# Side-chain variation in a minibinder against a PqqD family chaperone

## The starting design

The starting design is a 68-residue minibinder directed at a lasso peptide biosynthesis PqqD family chaperone from Gammaproteobacteria. All structures and binding effects described here are computed rather than measured.

Target sequence: MSELTLDCKLRRKPDQIFTDMDGDTVMMVPETGNYFGISGTGSRIWELLEAPQSITDIVEQICNEYEVTEQQCQQDTLSFCQSLVDNQLVDIQS

Starting design: MKILLIILIAIIAYEFLKNAGEADEEYKPDPNKPTLIMPEPNNKEAIRFLRDLYRRVYEKYIKPELEQ

A model of the two together, with the target as the first chain:
């Protein structure tokens, strides 16, 4: 039921504990005690998801800021965001 | 409170690395790819990331406190 499309809007779950470590993001989920690292453009995506963002909007912003092709960016962003949903780090907005 | 959480995560990463498998290469992320890193014992990328994370936490937050 959590299959993402480019139109899906995502937002970080509230009450996440995270911090910046030299451009990387380190976070913990209090309810589960799980720990996650986020690196590369993922840290920027994590920042963008403070507010609801569609995958299309994220791809557009990452492509403007990083030297990646649109196709690579779209595939990578979709895969990364799917991982965030699968690990219950973000919510799918309506 | 975030500083204490960072130190706790570093301690847990250290204990994880003591029991983890082998990963001799340096942590070399692709800055143009988004990566979610989950600390699983047999995940070599996670081992490399956590080793580098522990070093960064130690140098930034732990070493200065010990040297004061």
């Amino acid at each position: 039921m959590s299959e993402l499309t480019l139109d899906c809007k995502l937002r970080r779950k509230p009450d996440q504990i995270f911090t910046d470590m030299d451009g990387d993001t380190v976070m913990m989920v209090p309810e589960t005690g799980n720990y996650f690292g986020i690196s590369g453009t993922g840290s920027r995506i994590w920042e963008l998801l403070e507010a609801p963002q569609s995958i299309t909007d994220i791809v557009e912003q990452i492509c403007n800021e990083y030297e990646v092709t649109e196709q690579q960016c779209q595939q990578d962003t979709l895969s990364f965001c799917q991982s965030l949903v699968d690990n219950q780090l973000v919510d799918i907005q309506s | 409170m975030k500083i204490l959480l960072i130190i706790l995560i570093a301690i847990i990463a250290y204990e994880f690395l003591k029991n983890a498998g082998e990963a001799d290469e340096e942590y070399k992320p692709d800055p143009n790819k988004p990566t979610l890193i989950m600390p699983e014992p047999n995940n070599k990328e996670a081992i490399r990331f956590l080793r580098d994370l522990y070093r960064r936490v130690y140098e930034k937050y732990i070493k200065p406190e010990l040297e004061q």

The binder's short central strand pairs with a target strand, with backbone hydrogen bonds from Thr35 to target Ser39 and from Ile37 to target Gly37. Its Pro34 and Leu36 rest against the target's helices near Phe80. Two binder helices cover the target's sheet, the first around Ile17, Thr19 and Val26, the second around Met21 and Asp24. Each mutant is made from, and compared with, the current lead, initially this design.

## The central strand and second helix

Leu36Phe and Phe49Trp alter a leucine nestled among target Phe36, Ile38, Phe80, Ser83, Leu84 and Leu89, and a ring lying on target Asp24 and Gly37. The mutant is predicted to bind neither more strongly nor more weakly, and is not kept. The new phenylalanine exchanges target Ile38 for Asn87, while the tryptophan hydrogen-bonds to target Asp24 and reaches Val26. Both sites appear to tolerate extra bulk.

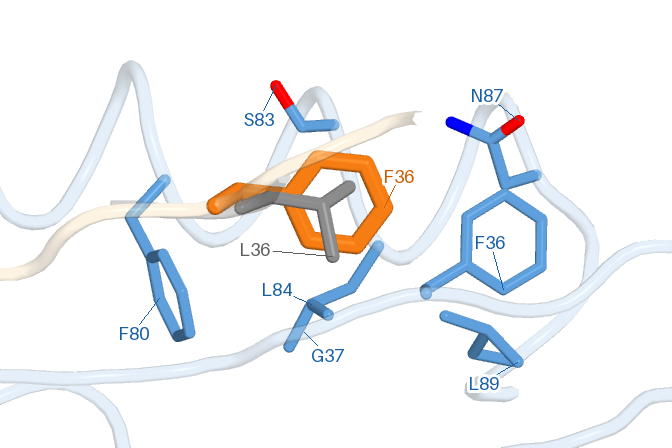
Leu36Phe near target Phe80, Leu84 and Asn87, with the old side chain gray, the new one orange and target residues blue. Only one of the repeated predictions is pictured each time, with dashes for its possible hydrogen bonds; only those that persist from model to model count as bonds in the text.

Ala23Pro changes a loop residue with no steady target contact, and Lys60Arg changes the salt-bridge partner of target Asp22. The modelled complex seems just as tightly bound, so the lead stands. Pro23 stays clear of the target and Arg60 keeps the bridge, suggesting that either positive side chain serves.

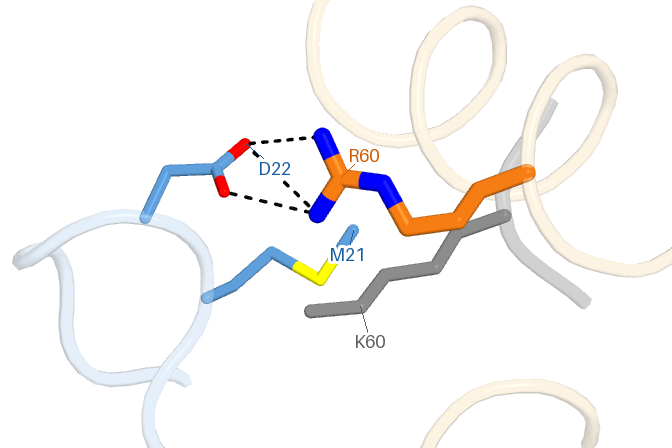
Lys60Arg beside target Met21 and Asp22.

Lys2Tyr and Ile6Val fall in the first helix, where Lys2 has no lasting contact and Ile6 rests on target Thr19 and Met21. Predicted binding is essentially unaltered, and neither is retained. Tyr2 grazes target Thr19, and the shorter Val6 only brushes its former partners, at no evident net cost.

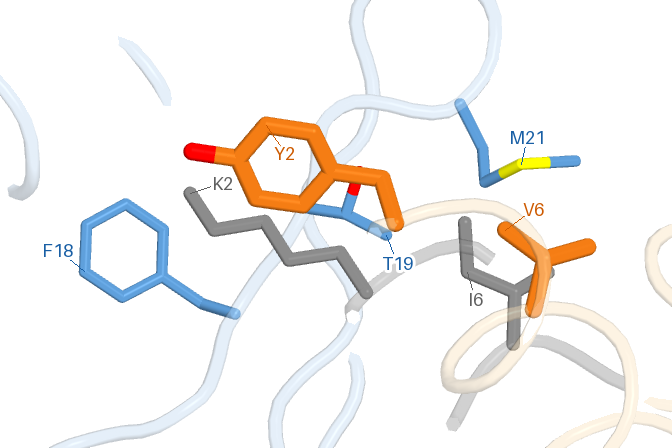
Ile6Val and Lys2Tyr near target Phe18, Thr19 and Met21.

Pro34Lys replaces a ring set against target Ile45, Asp76 and Phe80, while Ile37Met changes the residue paired with target Gly37. Predicted target engagement is reduced, and the mutant is dropped. Its position on the target is uncertain, so explanations are tentative: lysine may be too long for the proline's niche, and methionine lacks the β-branching that favors a strand.

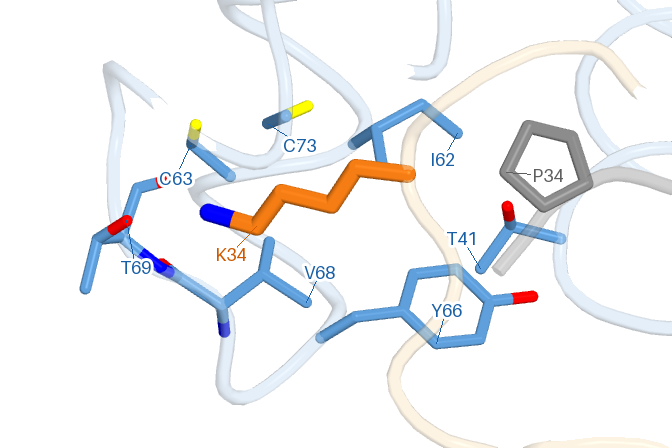
Pro34Lys laid onto the earlier design's pose, with target Thr41, Tyr66 and Val68 among the residues drawn.

Lys2Ala shortens the uncontacted lysine, and Pro31Asn alters a loop residue whose backbone bonds to target Thr41. The computed result is parity, leaving the lead unchanged. Ala2 just skims target Thr19, and Asn31 preserves the bond, which evidently does not require proline.

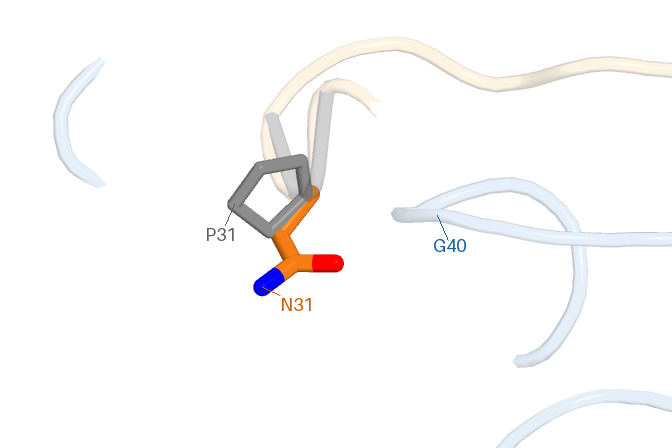
Pro31Asn next to target Gly40.

Ile37Asn acts at the pairing with target Gly37, and Leu53Tyr at a leucine covering target Met21 and Val26. Together they disfavor binding in the model and are discarded. No reliable binding geometry emerges. Asparagine is a poor strand former and tyrosine brings a hydroxyl to a nonpolar patch, so either could be responsible.

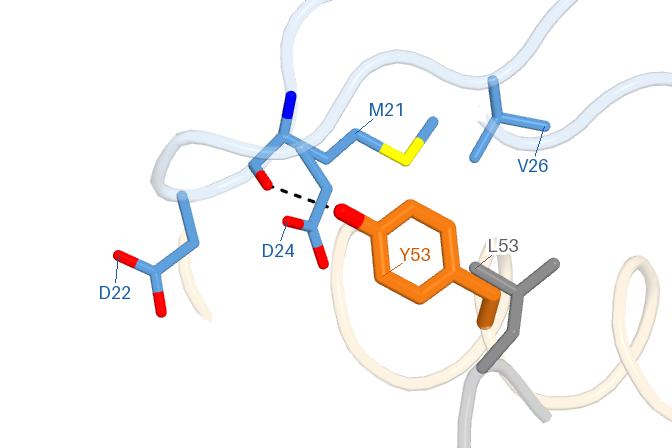
Leu53Tyr near target Met21, Asp22, Asp24 and Val26.

Phe49Asn removes the ring over target Asp24 and Gly37. Arg56Tyr removes an arginine that touches target Asp22, bridges to Asp24 and bonds to the Met21 backbone. This mutant is the weaker predicted binder and is set aside. It cannot be placed with confidence, plausibly because the second helix gives up both nonpolar surface and a complementary charge.

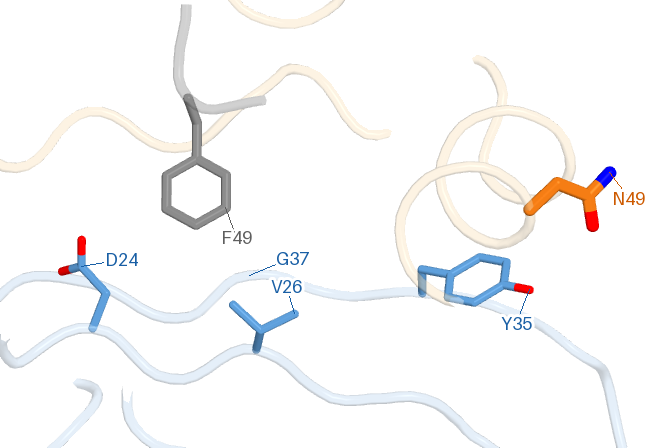
Phe49Asn laid onto the earlier design's pose, near target Asp24, Val26, Tyr35 and Gly37.

Tyr27Phe changes a loop residue that grazes target Asp24 and Ser39, and Pro34Ala changes the proline against target Ile45, Asp76 and Phe80. The modelled complex holds about as tightly as before, and the lead stays. Phe27 settles on target Ser39. Ala34 retains target Phe80 and makes backbone hydrogen bonds to Thr41 and Asp76, which may offset the lost ring.

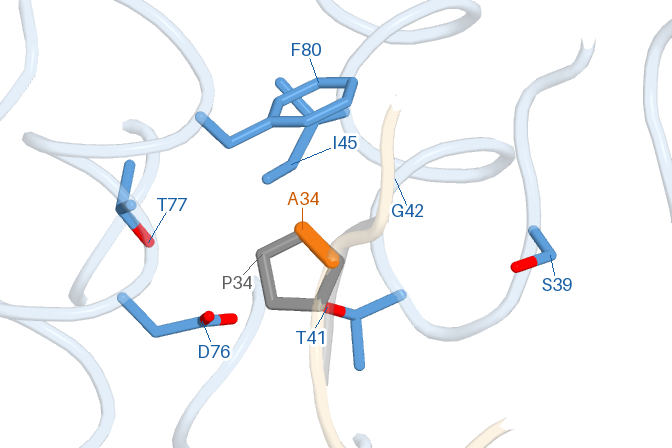
Pro34Ala among target Thr41, Ile45, Asp76 and Phe80.

## The first helix and the strand pairing

Leu5Phe enlarges a residue touching only target Ile17, and Leu53Phe enlarges the one over target Met21 and Val26. Predicted binding improves, and this mutant becomes the current lead. Phe5 spreads across target Ile17, Phe18, Thr19, Val26, Met27 and Met28, while Phe53 keeps the leucine's partners. Binder Lys2 also gains a salt bridge to target Asp20, and Asn32 a bond to the target Glu67 backbone. Broader coverage of the sheet is a likely cause, though the mutations are not tested separately.

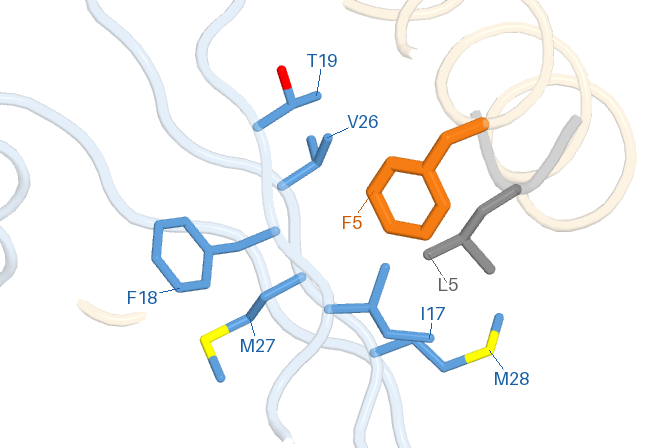
Leu5Phe over target Ile17, Phe18, Thr19, Val26, Met27 and Met28.

Ile37His alters the partner of target Gly37, and Tyr61Ile replaces a ring touching target Met21. Computed engagement falls sharply, and the pair is rejected. The binding mode is again uncertain. Every mutant lacking Ile37 behaves this way, suggesting that its shape supports the strand pairing, although each carries a second mutation.

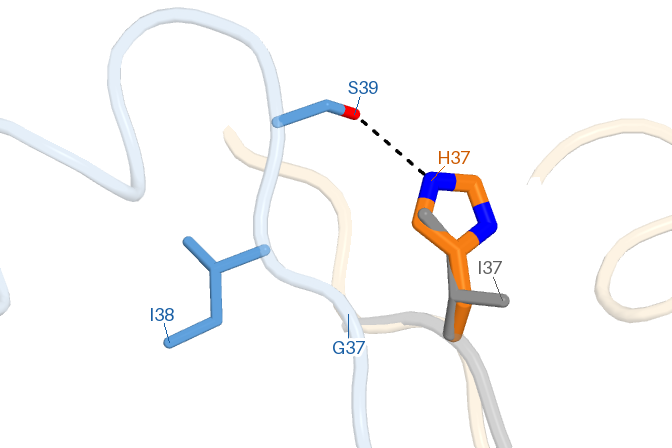
Ile37His alongside target Gly37, Ile38 and Ser39.

Ile6Leu reshapes the residue on target Thr19 and Met21, and Thr35Ile changes the one backbone-bonded to target Ser39. The predicted result is a gain, and both are carried forward. Leu6 keeps the same partners, while Ile35 preserves the bond and adds packing against the serine, perhaps because it is larger yet still β-branched. Binder Lys33 gains a salt bridge to target Asp76, although Ile9, Pro31 and Asn32 each lose an interaction.

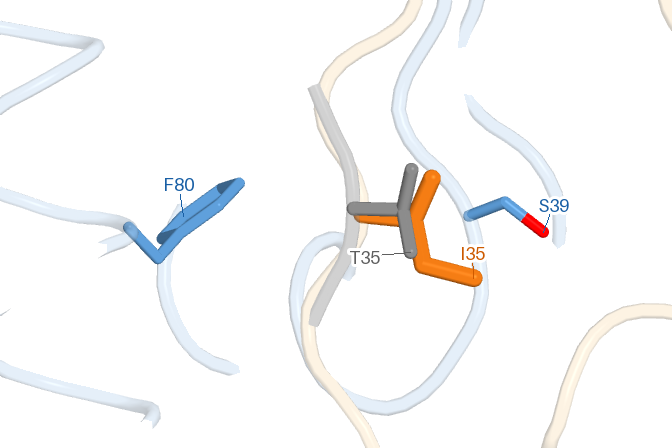
Thr35Ile near target Ser39 and Phe80.

Phe5Trp and Leu6His alter the ring spanning the target's sheet and its neighbor on target Thr19 and Met21. They strongly disfavor predicted binding and are not adopted. Trp5 retains only target Met28, His6 only target Thr19, and binder Ile12 leaves target Tyr35. An oversized ring, a polar neighbor or both may unseat the helix.

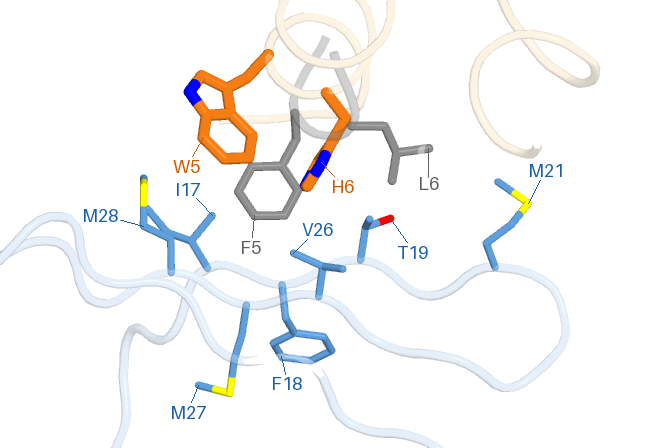
Phe5Trp and Leu6His near target Ile17, Thr19, Met21 and Met28.

Ile9Phe changes a residue now resting on target Met28, and Met38Leu one on target Phe36. This mutant is the stronger predicted binder and takes over as the current lead. Phe9 reaches target Val26, Met27 and Tyr35, while Leu38 keeps the methionine's partner. A second ring on this nonpolar surface may explain the gain, despite binder Phe5 releasing target Met27 and Leu50 releasing target Tyr35.

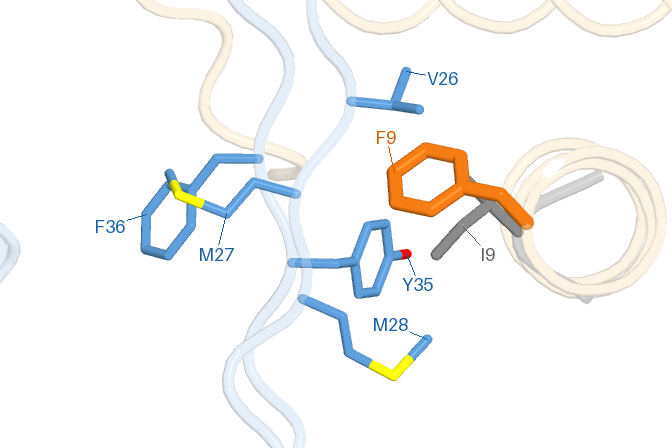
Ile9Phe near target Val26, Met27, Met28 and Tyr35.

## The helix faces and the loop before the strand

Pro31Gln alters a residue now only skimming target Gly40, Thr41 and Tyr66, and Phe49His replaces the ring on target Asp24, Val26 and Gly37. The modelled complex seems much more loosely bound, so the lead is retained. Gln31 makes a backbone bond to target Thr41, but His49 has no steady contact, and binder Lys2 loses its salt bridge. Since tryptophan is tolerated at position 49 while both the asparagine and histidine mutants suffer, a large hydrophobic ring probably matters there.

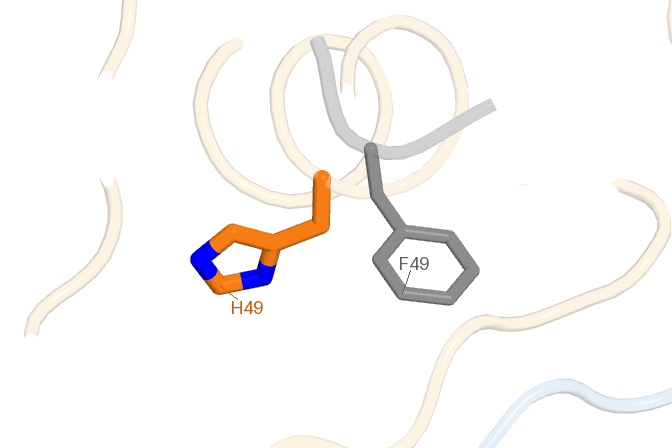
Phe49His with the old binder laid onto the new pose, where no target residue is near enough to be drawn.

Phe5Tyr adds a hydroxyl to the ring on target Ile17, Phe18, Thr19, Val26 and Met28, while Leu8Asn replaces a leucine on target Met28. Predicted binding is severely impaired, and the mutant is dropped. Tyr5 keeps only target Ile17 and Thr19, and Asn8 loses contact. Added polarity seems ill suited to this largely hydrophobic face.

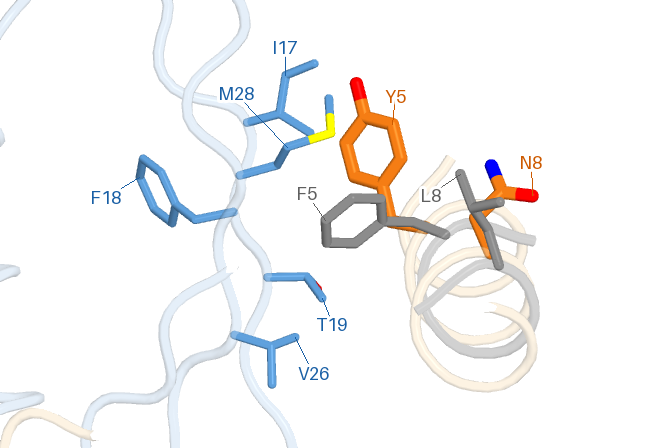
Phe5Tyr and Leu8Asn near target Ile17, Thr19, Val26 and Met28.

Lys2Pro removes a lysine that now touches target Thr19 and holds Asp20 by a salt bridge and a hydrogen bond. Ile12Glu changes a residue on target Met28 and Tyr35. Computed engagement is reduced, and neither is kept. Pro2 merely grazes target Thr19, and Glu12 retains only target Tyr35. The lost bridge, absent when earlier Lys2 replacements were tolerated, may contribute, as may a charge placed on nonpolar surface.

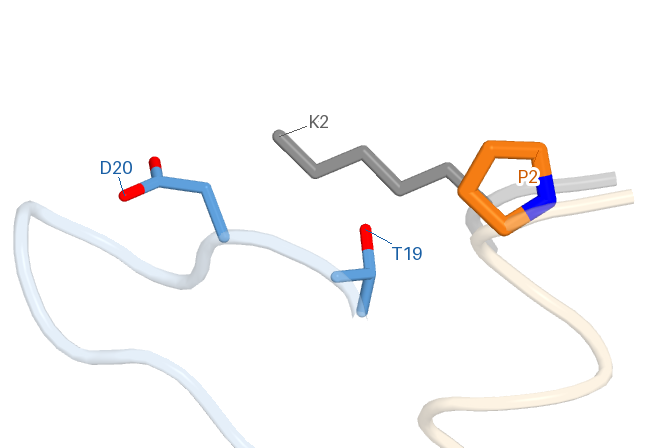
Lys2Pro beside target Thr19 and Asp20.

Leu50Met alters a residue only brushing target Tyr35, and Glu65Ala one with no steady target contact. The model returns a gain in binding, making this the current lead. Met50 packs against that tyrosine, plausibly through its longer, flexible reach, and target Met27 passes from binder Phe9 to Phe5. Ala65 remains out of contact, though an indirect effect is not excluded.

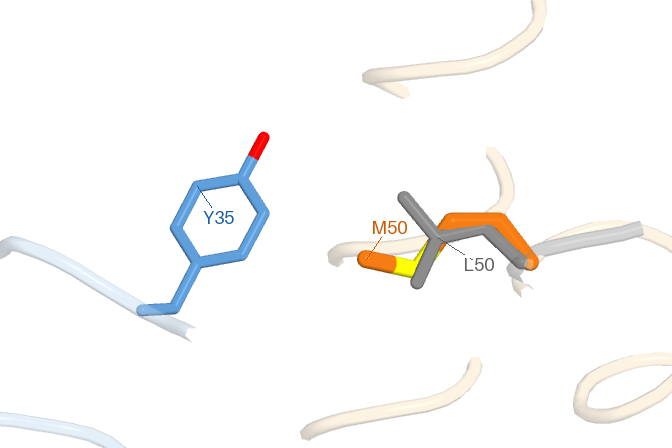
Leu50Met next to target Tyr35.

Phe9Leu shrinks the ring on target Val26 and Tyr35, and Pro34Ser replaces the proline on target Ile45, Asp76 and Phe80. The pair strongly disfavors predicted binding and is discarded. Leu9 keeps only target Val26. Ser34 still touches target Phe80 and hydrogen-bonds to Thr41, Gly42 and Asp76, but binder Lys33 loses its salt bridge. The new hydrogen bonds apparently fail to repay these losses.

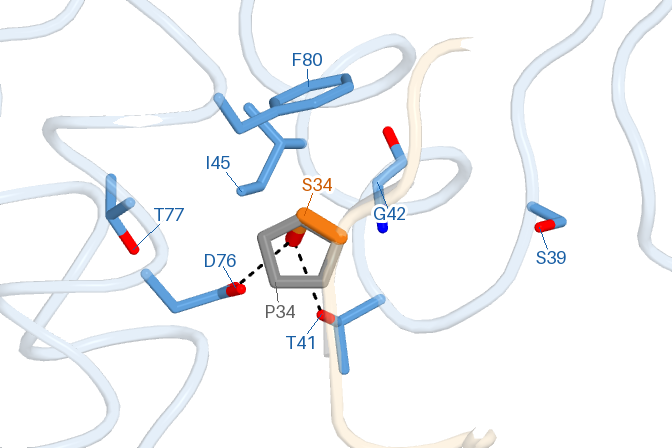
Pro34Ser among target Thr41, Gly42, Ile45, Asp76 and Phe80.

Ile12Tyr enlarges a residue on target Tyr35, and Pro29Tyr replaces a loop proline that just reaches target Ser39. This mutant is by far the weaker predicted binder, and the lead stands. Tyr12 keeps its partner and Tyr29 lies on target Ser39 and Gly40, while binder Met50 leaves target Tyr35. These contacts do not readily explain so large a loss.

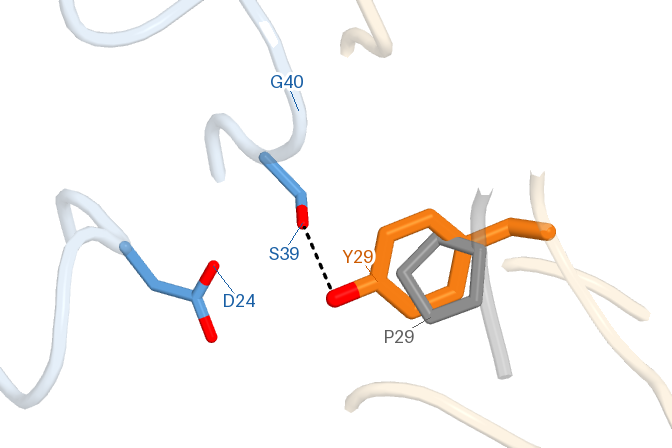
Pro29Tyr near target Asp24, Ser39 and Gly40.

## The resulting interface

The best design carries Leu5Phe, Ile6Leu, Ile9Phe, Thr35Ile, Met38Leu, Leu50Met, Leu53Phe and Glu65Ala. It is predicted to bind far better than the starting design, with a confidently modelled interface.

Final design: MKILFLILFAIIAYEFLKNAGEADEEYKPDPNKPILILPEPNNKEAIRFMRDFYRRVYEKYIKPALEQ

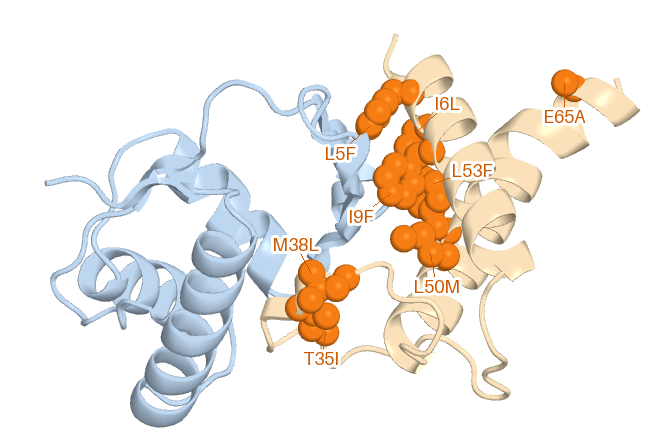
The whole final complex, with the target pale blue, the binder pale orange and side chains that differ from the start as orange spheres.

The predictions favor a paired strand flanked by hydrophobic helix faces, though paired mutations leave individual contributions inferred. On the binder's strand, they favor isoleucine at positions 35 and 37, opposite target Ser39 and Gly37. Beside target Phe80, they accept proline or alanine at binder position 34 and leucine or phenylalanine at 36.

On the target's sheet, they favor binder Phe5 and Phe9 over the patch formed by Ile17, Val26, Met28 and Tyr35, with nonpolar binder residues at positions 6, 8 and 12. The second helix fares best with a large hydrophobic ring at 49, methionine at 50 against target Tyr35, and phenylalanine at 53 over target Met21 and Val26. Positive binder residues at 2, 33 and 56 complement target Asp20, Asp76 and the Asp22/Asp24 pair.

The predictions discourage replacing binder Ile37, putting tyrosine or tryptophan at position 5, introducing polar side chains on the packed helix faces, and trading nonpolar packing for extra hydrogen bonds.